# Mutating a minibinder against a Clostridium integrase domain

The surface this binder covers is a patch of helix and loop where aromatic side chains sit among acidic, basic and polar ones. It belongs to a Clostridium phage integrase N-terminal SAM-like domain-containing protein.

Target sequence: MLINEVLKEFIFDCEIRKISPRTLKSYRNNNQRFFNYSEKEFNVTELEEFSHWHIKQYFRFLIDKGLKETYVNGVLKSMRAFFLYTGEIAGNTCPFHFPV

The starting 92-residue minibinder: MSSAQKSAFVRVGFEVKGAIQDRLERQGYSYDEALAKVKELQELVQEAKATGDVSIFEEFRRRAIEKAEATGDPELVAEVRDKLDALREKLQ

Every structure and binding outcome here is computed, not measured.

The binder's first helix runs past target Glu48, Glu49, Trp53 and Lys56, while its second meets target Phe42 and Asn43. Each variant mutates the working design, meaning the best binder so far, and is compared with it.

## p.Ser7Glu and p.Gly18Asp

Q: Claim: this pair makes a better binder. Agree or disagree?

A: Disagree; predicted binding is far worse. Binder Ser7 rests against target Glu48, and Gly18 grazes target Trp53. The variant cannot be placed reliably. Repulsion or crowding is plausible, but neither mutation is isolated.

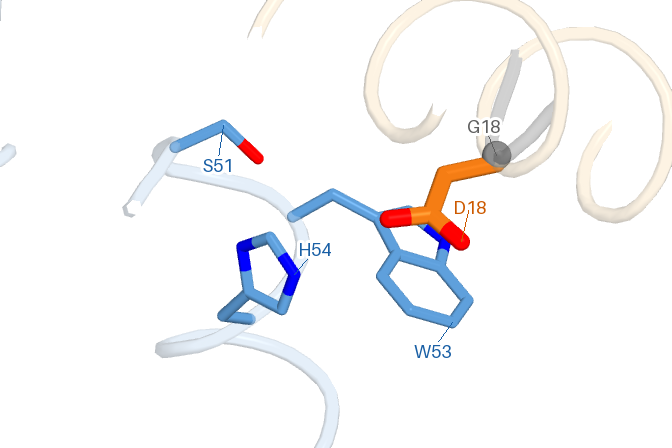
Here p.Gly18Asp is overlaid on the earlier pose near target Ser51, Trp53 and His54, with the old residue gray, the new orange and the target blue. The close-ups each come from a single predicted structure, whose polar contacts are dashed; only those that persist from model to model count as bonds in the text.

## p.Lys17Met, p.Tyr31Pro and p.Gln42Phe

Q: What happens to binding with these mutations?

A: It is predicted to rise, and this becomes the working design. Met17 keeps lysine's contact with target Trp53. Pro31 settles against target Arg60 and binder Phe42 against target Phe42, where their predecessors made only glancing contact. Binder Gln21 gains a hydrogen bond to target Trp53, while Arg11 leaves target Ser51. Nonpolar side chains may suit the exposed rings, though no single mutation earns the credit.

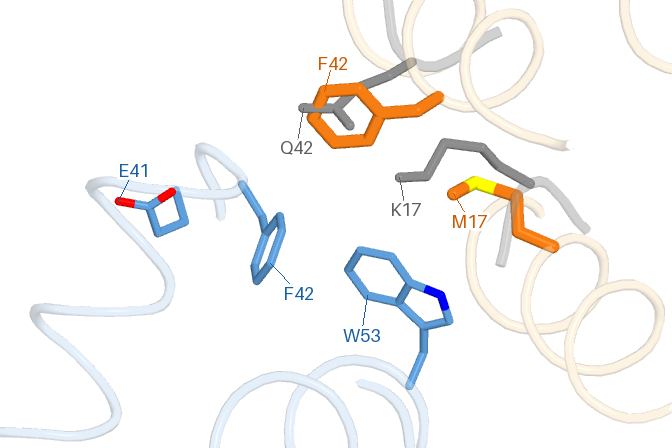
Mutations p.Gln42Phe and p.Lys17Met beside target Glu41, Phe42 and Trp53.

## p.Ser7Thr

Q: How would you describe the impact of p.Ser7Thr?

A: Negative, by prediction. Threonine keeps serine's contact with target Glu48 and also reaches Glu49, so the contacts don't explain the decline.

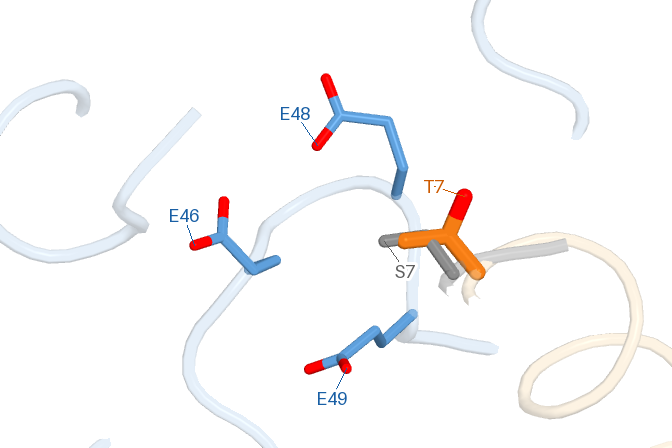
Mutation p.Ser7Thr beside target Glu46, Glu48 and Glu49.

## p.Phe14Val

Q: Which direction does affinity move with p.Phe14Val?

A: Upward in the model, and Val14 is carried forward. The first-helix phenylalanine lies against target Val44, Trp53 and His54; valine keeps only Trp53. Binder Gln46 also loses its hydrogen bond to target Asn43. Improvement despite less contact suggests that the ring is too bulky here.

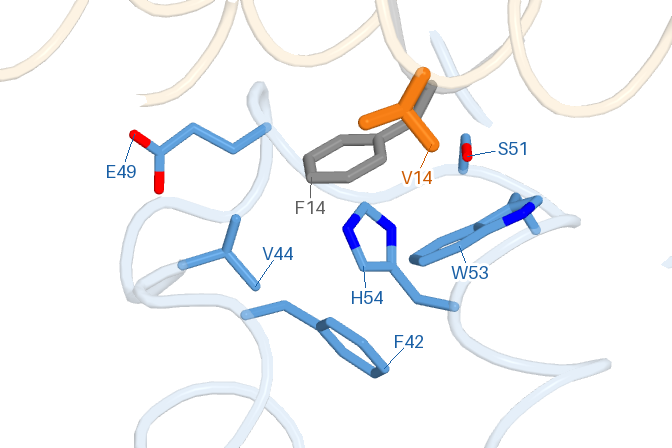
Mutation p.Phe14Val among target residues including Val44, Trp53 and His54.

## p.Val10Phe, p.Glu15Gly and p.Phe42Asp

Q: Claim: this variant beats the working design. Agree or disagree?

A: Disagree; computed binding is much worse. Beforehand, binder Val10, Glu15 and Phe42 touch target Glu49, Ser51 and Phe42, respectively; afterward, no dependable arrangement emerges. Added bulk, a helix-loosening glycine or a charge against an aromatic ring could each contribute.

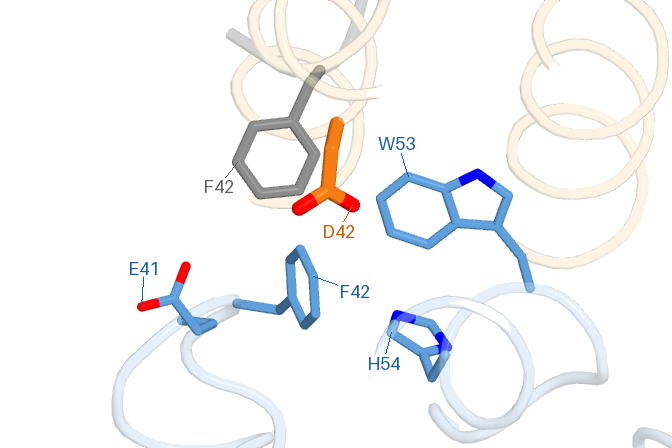
Mutation p.Phe42Asp near target Glu41, Phe42, Trp53 and His54.

## p.Gln46Tyr

Q: What happens to binding with p.Gln46Tyr?

A: It is predicted to fall sharply. Gln46, on the second helix, only brushes target Phe42 and Asn43, yet tyrosine leaves the binder's position uncertain. Perhaps the ring cannot fit in these surroundings.

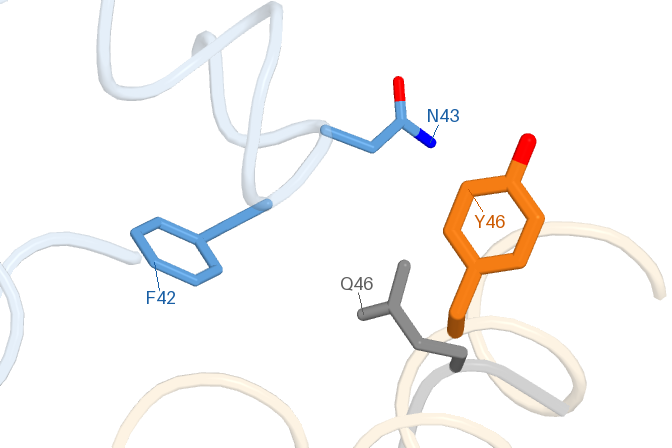
Mutation p.Gln46Tyr beside target Phe42 and Asn43.

## p.Arg11Lys, p.Gln46Glu and p.Lys49Arg

Q: How would you describe the impact of this trio?

A: Strongly negative in the model. Binder Arg11 hydrogen-bonds to the backbone of target Glu48. Lys49 does likewise with target Asn43 and forms a salt bridge with target Glu49. The variant has no trustworthy placement. Swaps that preserve charge still alter hydrogen-bond geometry, and Glu46 adds charge near target Phe42; either could matter.

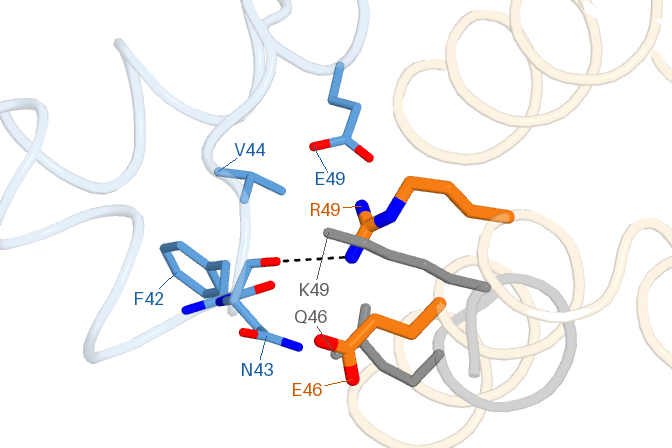
Mutations p.Lys49Arg and p.Gln46Glu near target Phe42, Asn43, Val44 and Glu49.

## p.Ser7Thr and p.Gln46Tyr

Q: Which direction does affinity move with this pair?

A: Steeply downward, as computed. Ser7 adjoins target Glu48 and Gln46 skims target Phe42 and Asn43, but their replacements' contacts are unresolved. The drop matches each mutation's earlier showing alone.

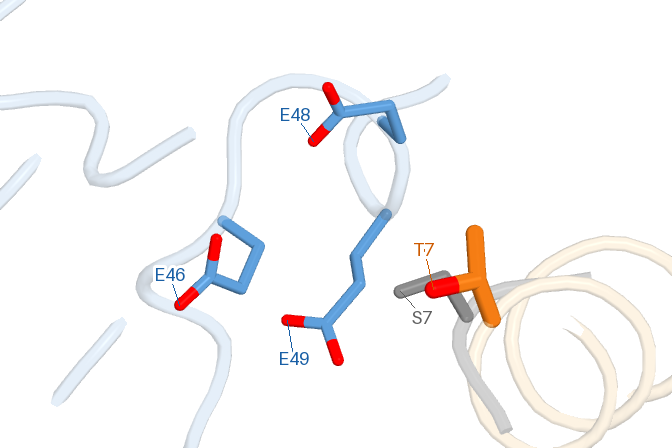
Mutation p.Ser7Thr near target Glu46, Glu48 and Glu49.

## p.Ser7Thr, with Val14 in place

Q: Claim: p.Ser7Thr improves the current working design. Agree or disagree?

A: Disagree; it is expected to bind far worse. Threonine touches target Glu48 just as serine does, leaving the loss unexplained.

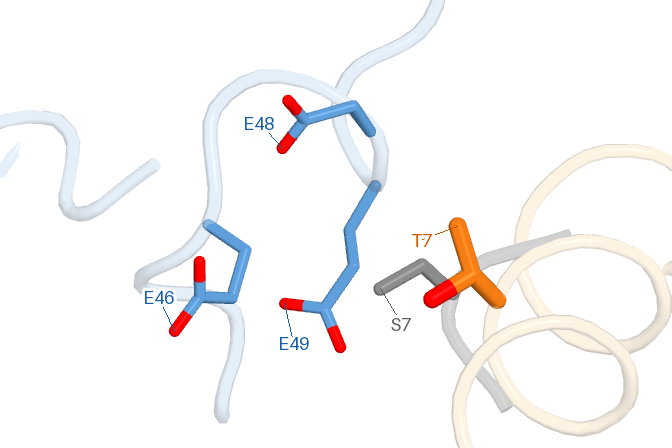
Mutation p.Ser7Thr alongside target Glu46, Glu48 and Glu49.

## p.Ser3Ala and p.Gln46Tyr

Q: What happens to binding with these two?

A: Modelled binding plunges, with no convincing complex. Binder Ser3 has no lasting target contact, and replacing Gln46 beside target Phe42 and Asn43 is already damaging alone, making tyrosine the likelier cause.

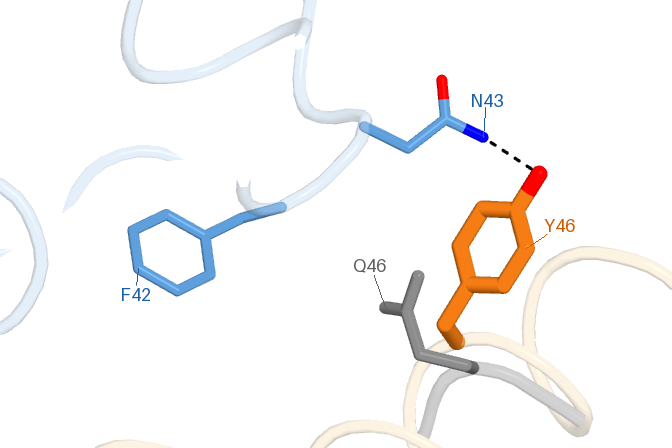
Mutation p.Gln46Tyr near target Phe42 and Asn43.

## p.Ser7Phe and p.Phe42Leu

Q: How would you describe this pair's impact?

A: Negative, the prediction says. Phe7 extends beyond target Glu48 to Glu46 and Glu49, while Leu42 still meets target Phe42. Binder Val14 gains target His54, but Arg11 stops nestling against target Glu49 and Glu15 against target Ser51. A greasy ring may suit that acidic patch poorly, or leucine may be a poor substitute for an aromatic partner.

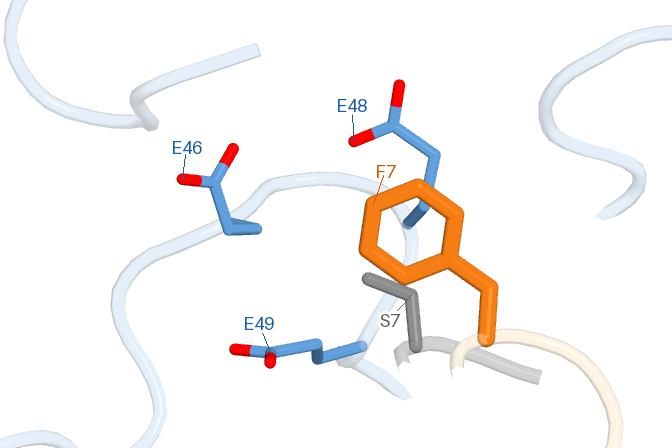
Mutation p.Ser7Phe beside target Glu46, Glu48 and Glu49.

## p.Lys49Gln

Q: Which direction does affinity move with p.Lys49Gln?

A: Far downward, by prediction. This second-helix lysine links the backbone of target Asn43 with the carboxylate of target Glu49. Glutamine is shorter and neutral, and the variant cannot be positioned reliably. The lysine probably serves as an anchor.

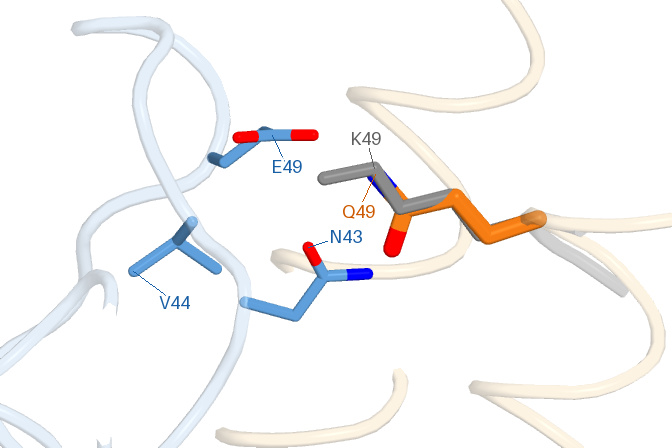
Mutation p.Lys49Gln overlaid on the earlier pose, near target Asn43, Val44 and Glu49.

## p.Ala34Phe

Q: Claim: p.Ala34Phe makes a better binder. Agree or disagree?

A: Disagree; computed binding is far weaker, and the binding mode is unclear. Ala34, on the second helix, makes no consistent target contact, so contacts offer no explanation. The large ring might disturb the binder's own fold.

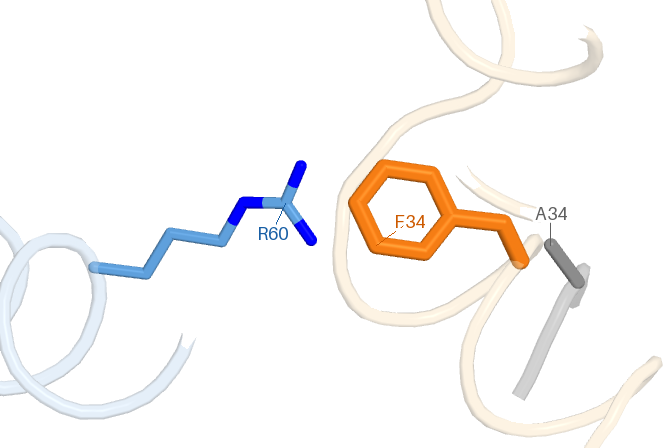
Mutation p.Ala34Phe shown with target Arg60.

## p.Val14Gly and p.Gln46Tyr

Q: What happens to binding with this pair?

A: It is predicted to rise, and both mutations join the working design. Where Val14 presses against target Trp53, glycine only grazes it and Ser51. Tyr46 lies snugly against target Phe42 and Asn43, which glutamine merely brushes. Since tyrosine fares badly whenever Val14 is present, glycine may let the binder settle so that the ring fits. Glycine alone is untested.

Elsewhere, binder Glu25 switches its salt bridge from target Arg60 to Lys56, and Lys49 leans against target Asn43. Binder Glu15 leaves target Ser51, and Asp32 approaches the like-charged target Asp64.

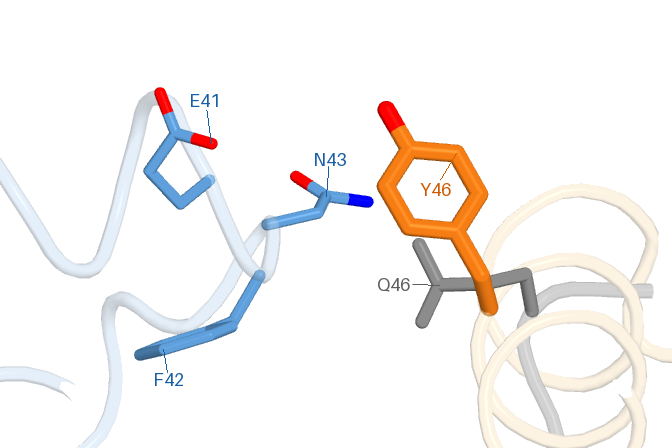
Mutation p.Gln46Tyr beside target Glu41, Phe42 and Asn43.

## p.Ser7His, p.Asp22Leu and p.Glu25Leu

Q: How would you describe the impact of these mutations?

A: Heavily negative, as modelled. His7 hydrogen-bonds to target Glu46 and firms up serine's faint contacts with Glu46, Glu48 and Glu49. However, binder Asp22 and Glu25 each form a salt bridge with target Lys56, and neither leucine holds any contact. Losing those bridges probably outweighs whatever histidine offers.

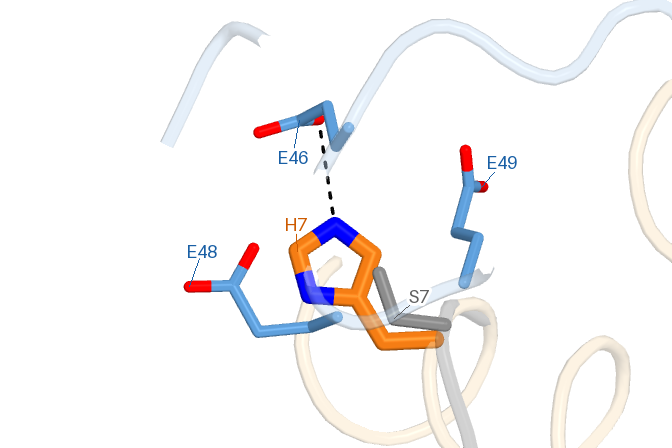
Mutation p.Ser7His beside target Glu46, Glu48 and Glu49.

## p.Met17Val

Q: Which direction does affinity move with p.Met17Val?

A: Sharply downward in the prediction. Met17, on the first helix, rests against target Trp53; with valine, no reliable complex forms. The short, branched side chain may lack methionine's flexible reach toward the ring.

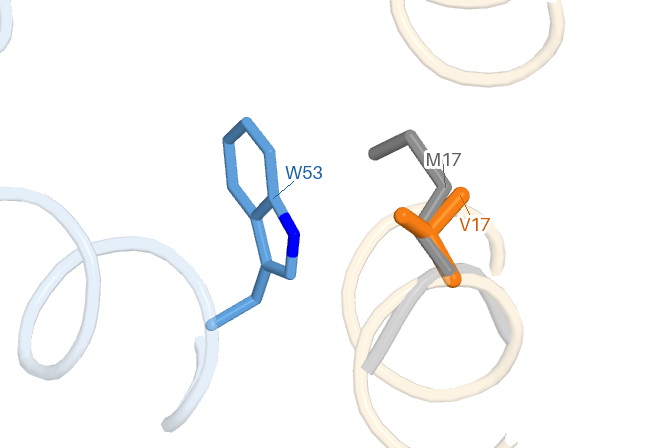
Mutation p.Met17Val beside target Trp53.

## What this target wants

The best design carries p.Phe14Gly (by way of valine), p.Lys17Met, p.Tyr31Pro, p.Gln42Phe and p.Gln46Tyr. It is predicted to bind far better than the start, with a confidently modelled interface.

Final sequence: MSSAQKSAFVRVGGEVMGAIQDRLERQGYSPDEALAKVKELFELVYEAKATGDVSIFEEFRRRAIEKAEATGDPELVAEVRDKLDALREKLQ

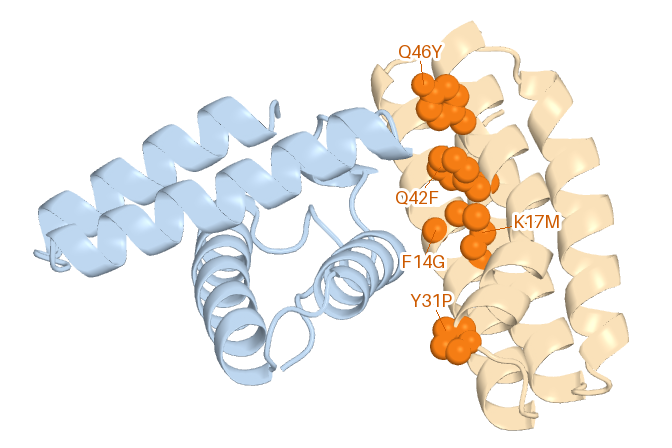
The final complex, with the target pale blue, the binder pale orange and side chains differing from the start as orange spheres.

The predictions favor covering the target's aromatic rings. Binder Met17 and Phe42 meet target Trp53, to which Gln21 hydrogen-bonds, while binder Phe42 and Tyr46 cover target Phe42. Binder position 14 is best kept small, and Tyr46 succeeds only alongside Gly14 among these variants.

Around that center, they favor complementary charges: binder Lys49 for target Glu49 and the Asn43 backbone, and acids at 22 and 25 for target Lys56. Binder Val10 and Arg11 also rest against target Glu49, while binder Pro31, Asp32 and Leu35 engage target Arg60.

They argue against replacing binder Ser7, shortening Met17, enlarging Ala34 or neutralizing Lys49 and the acids facing target Lys56, even in a variant that gains contacts elsewhere.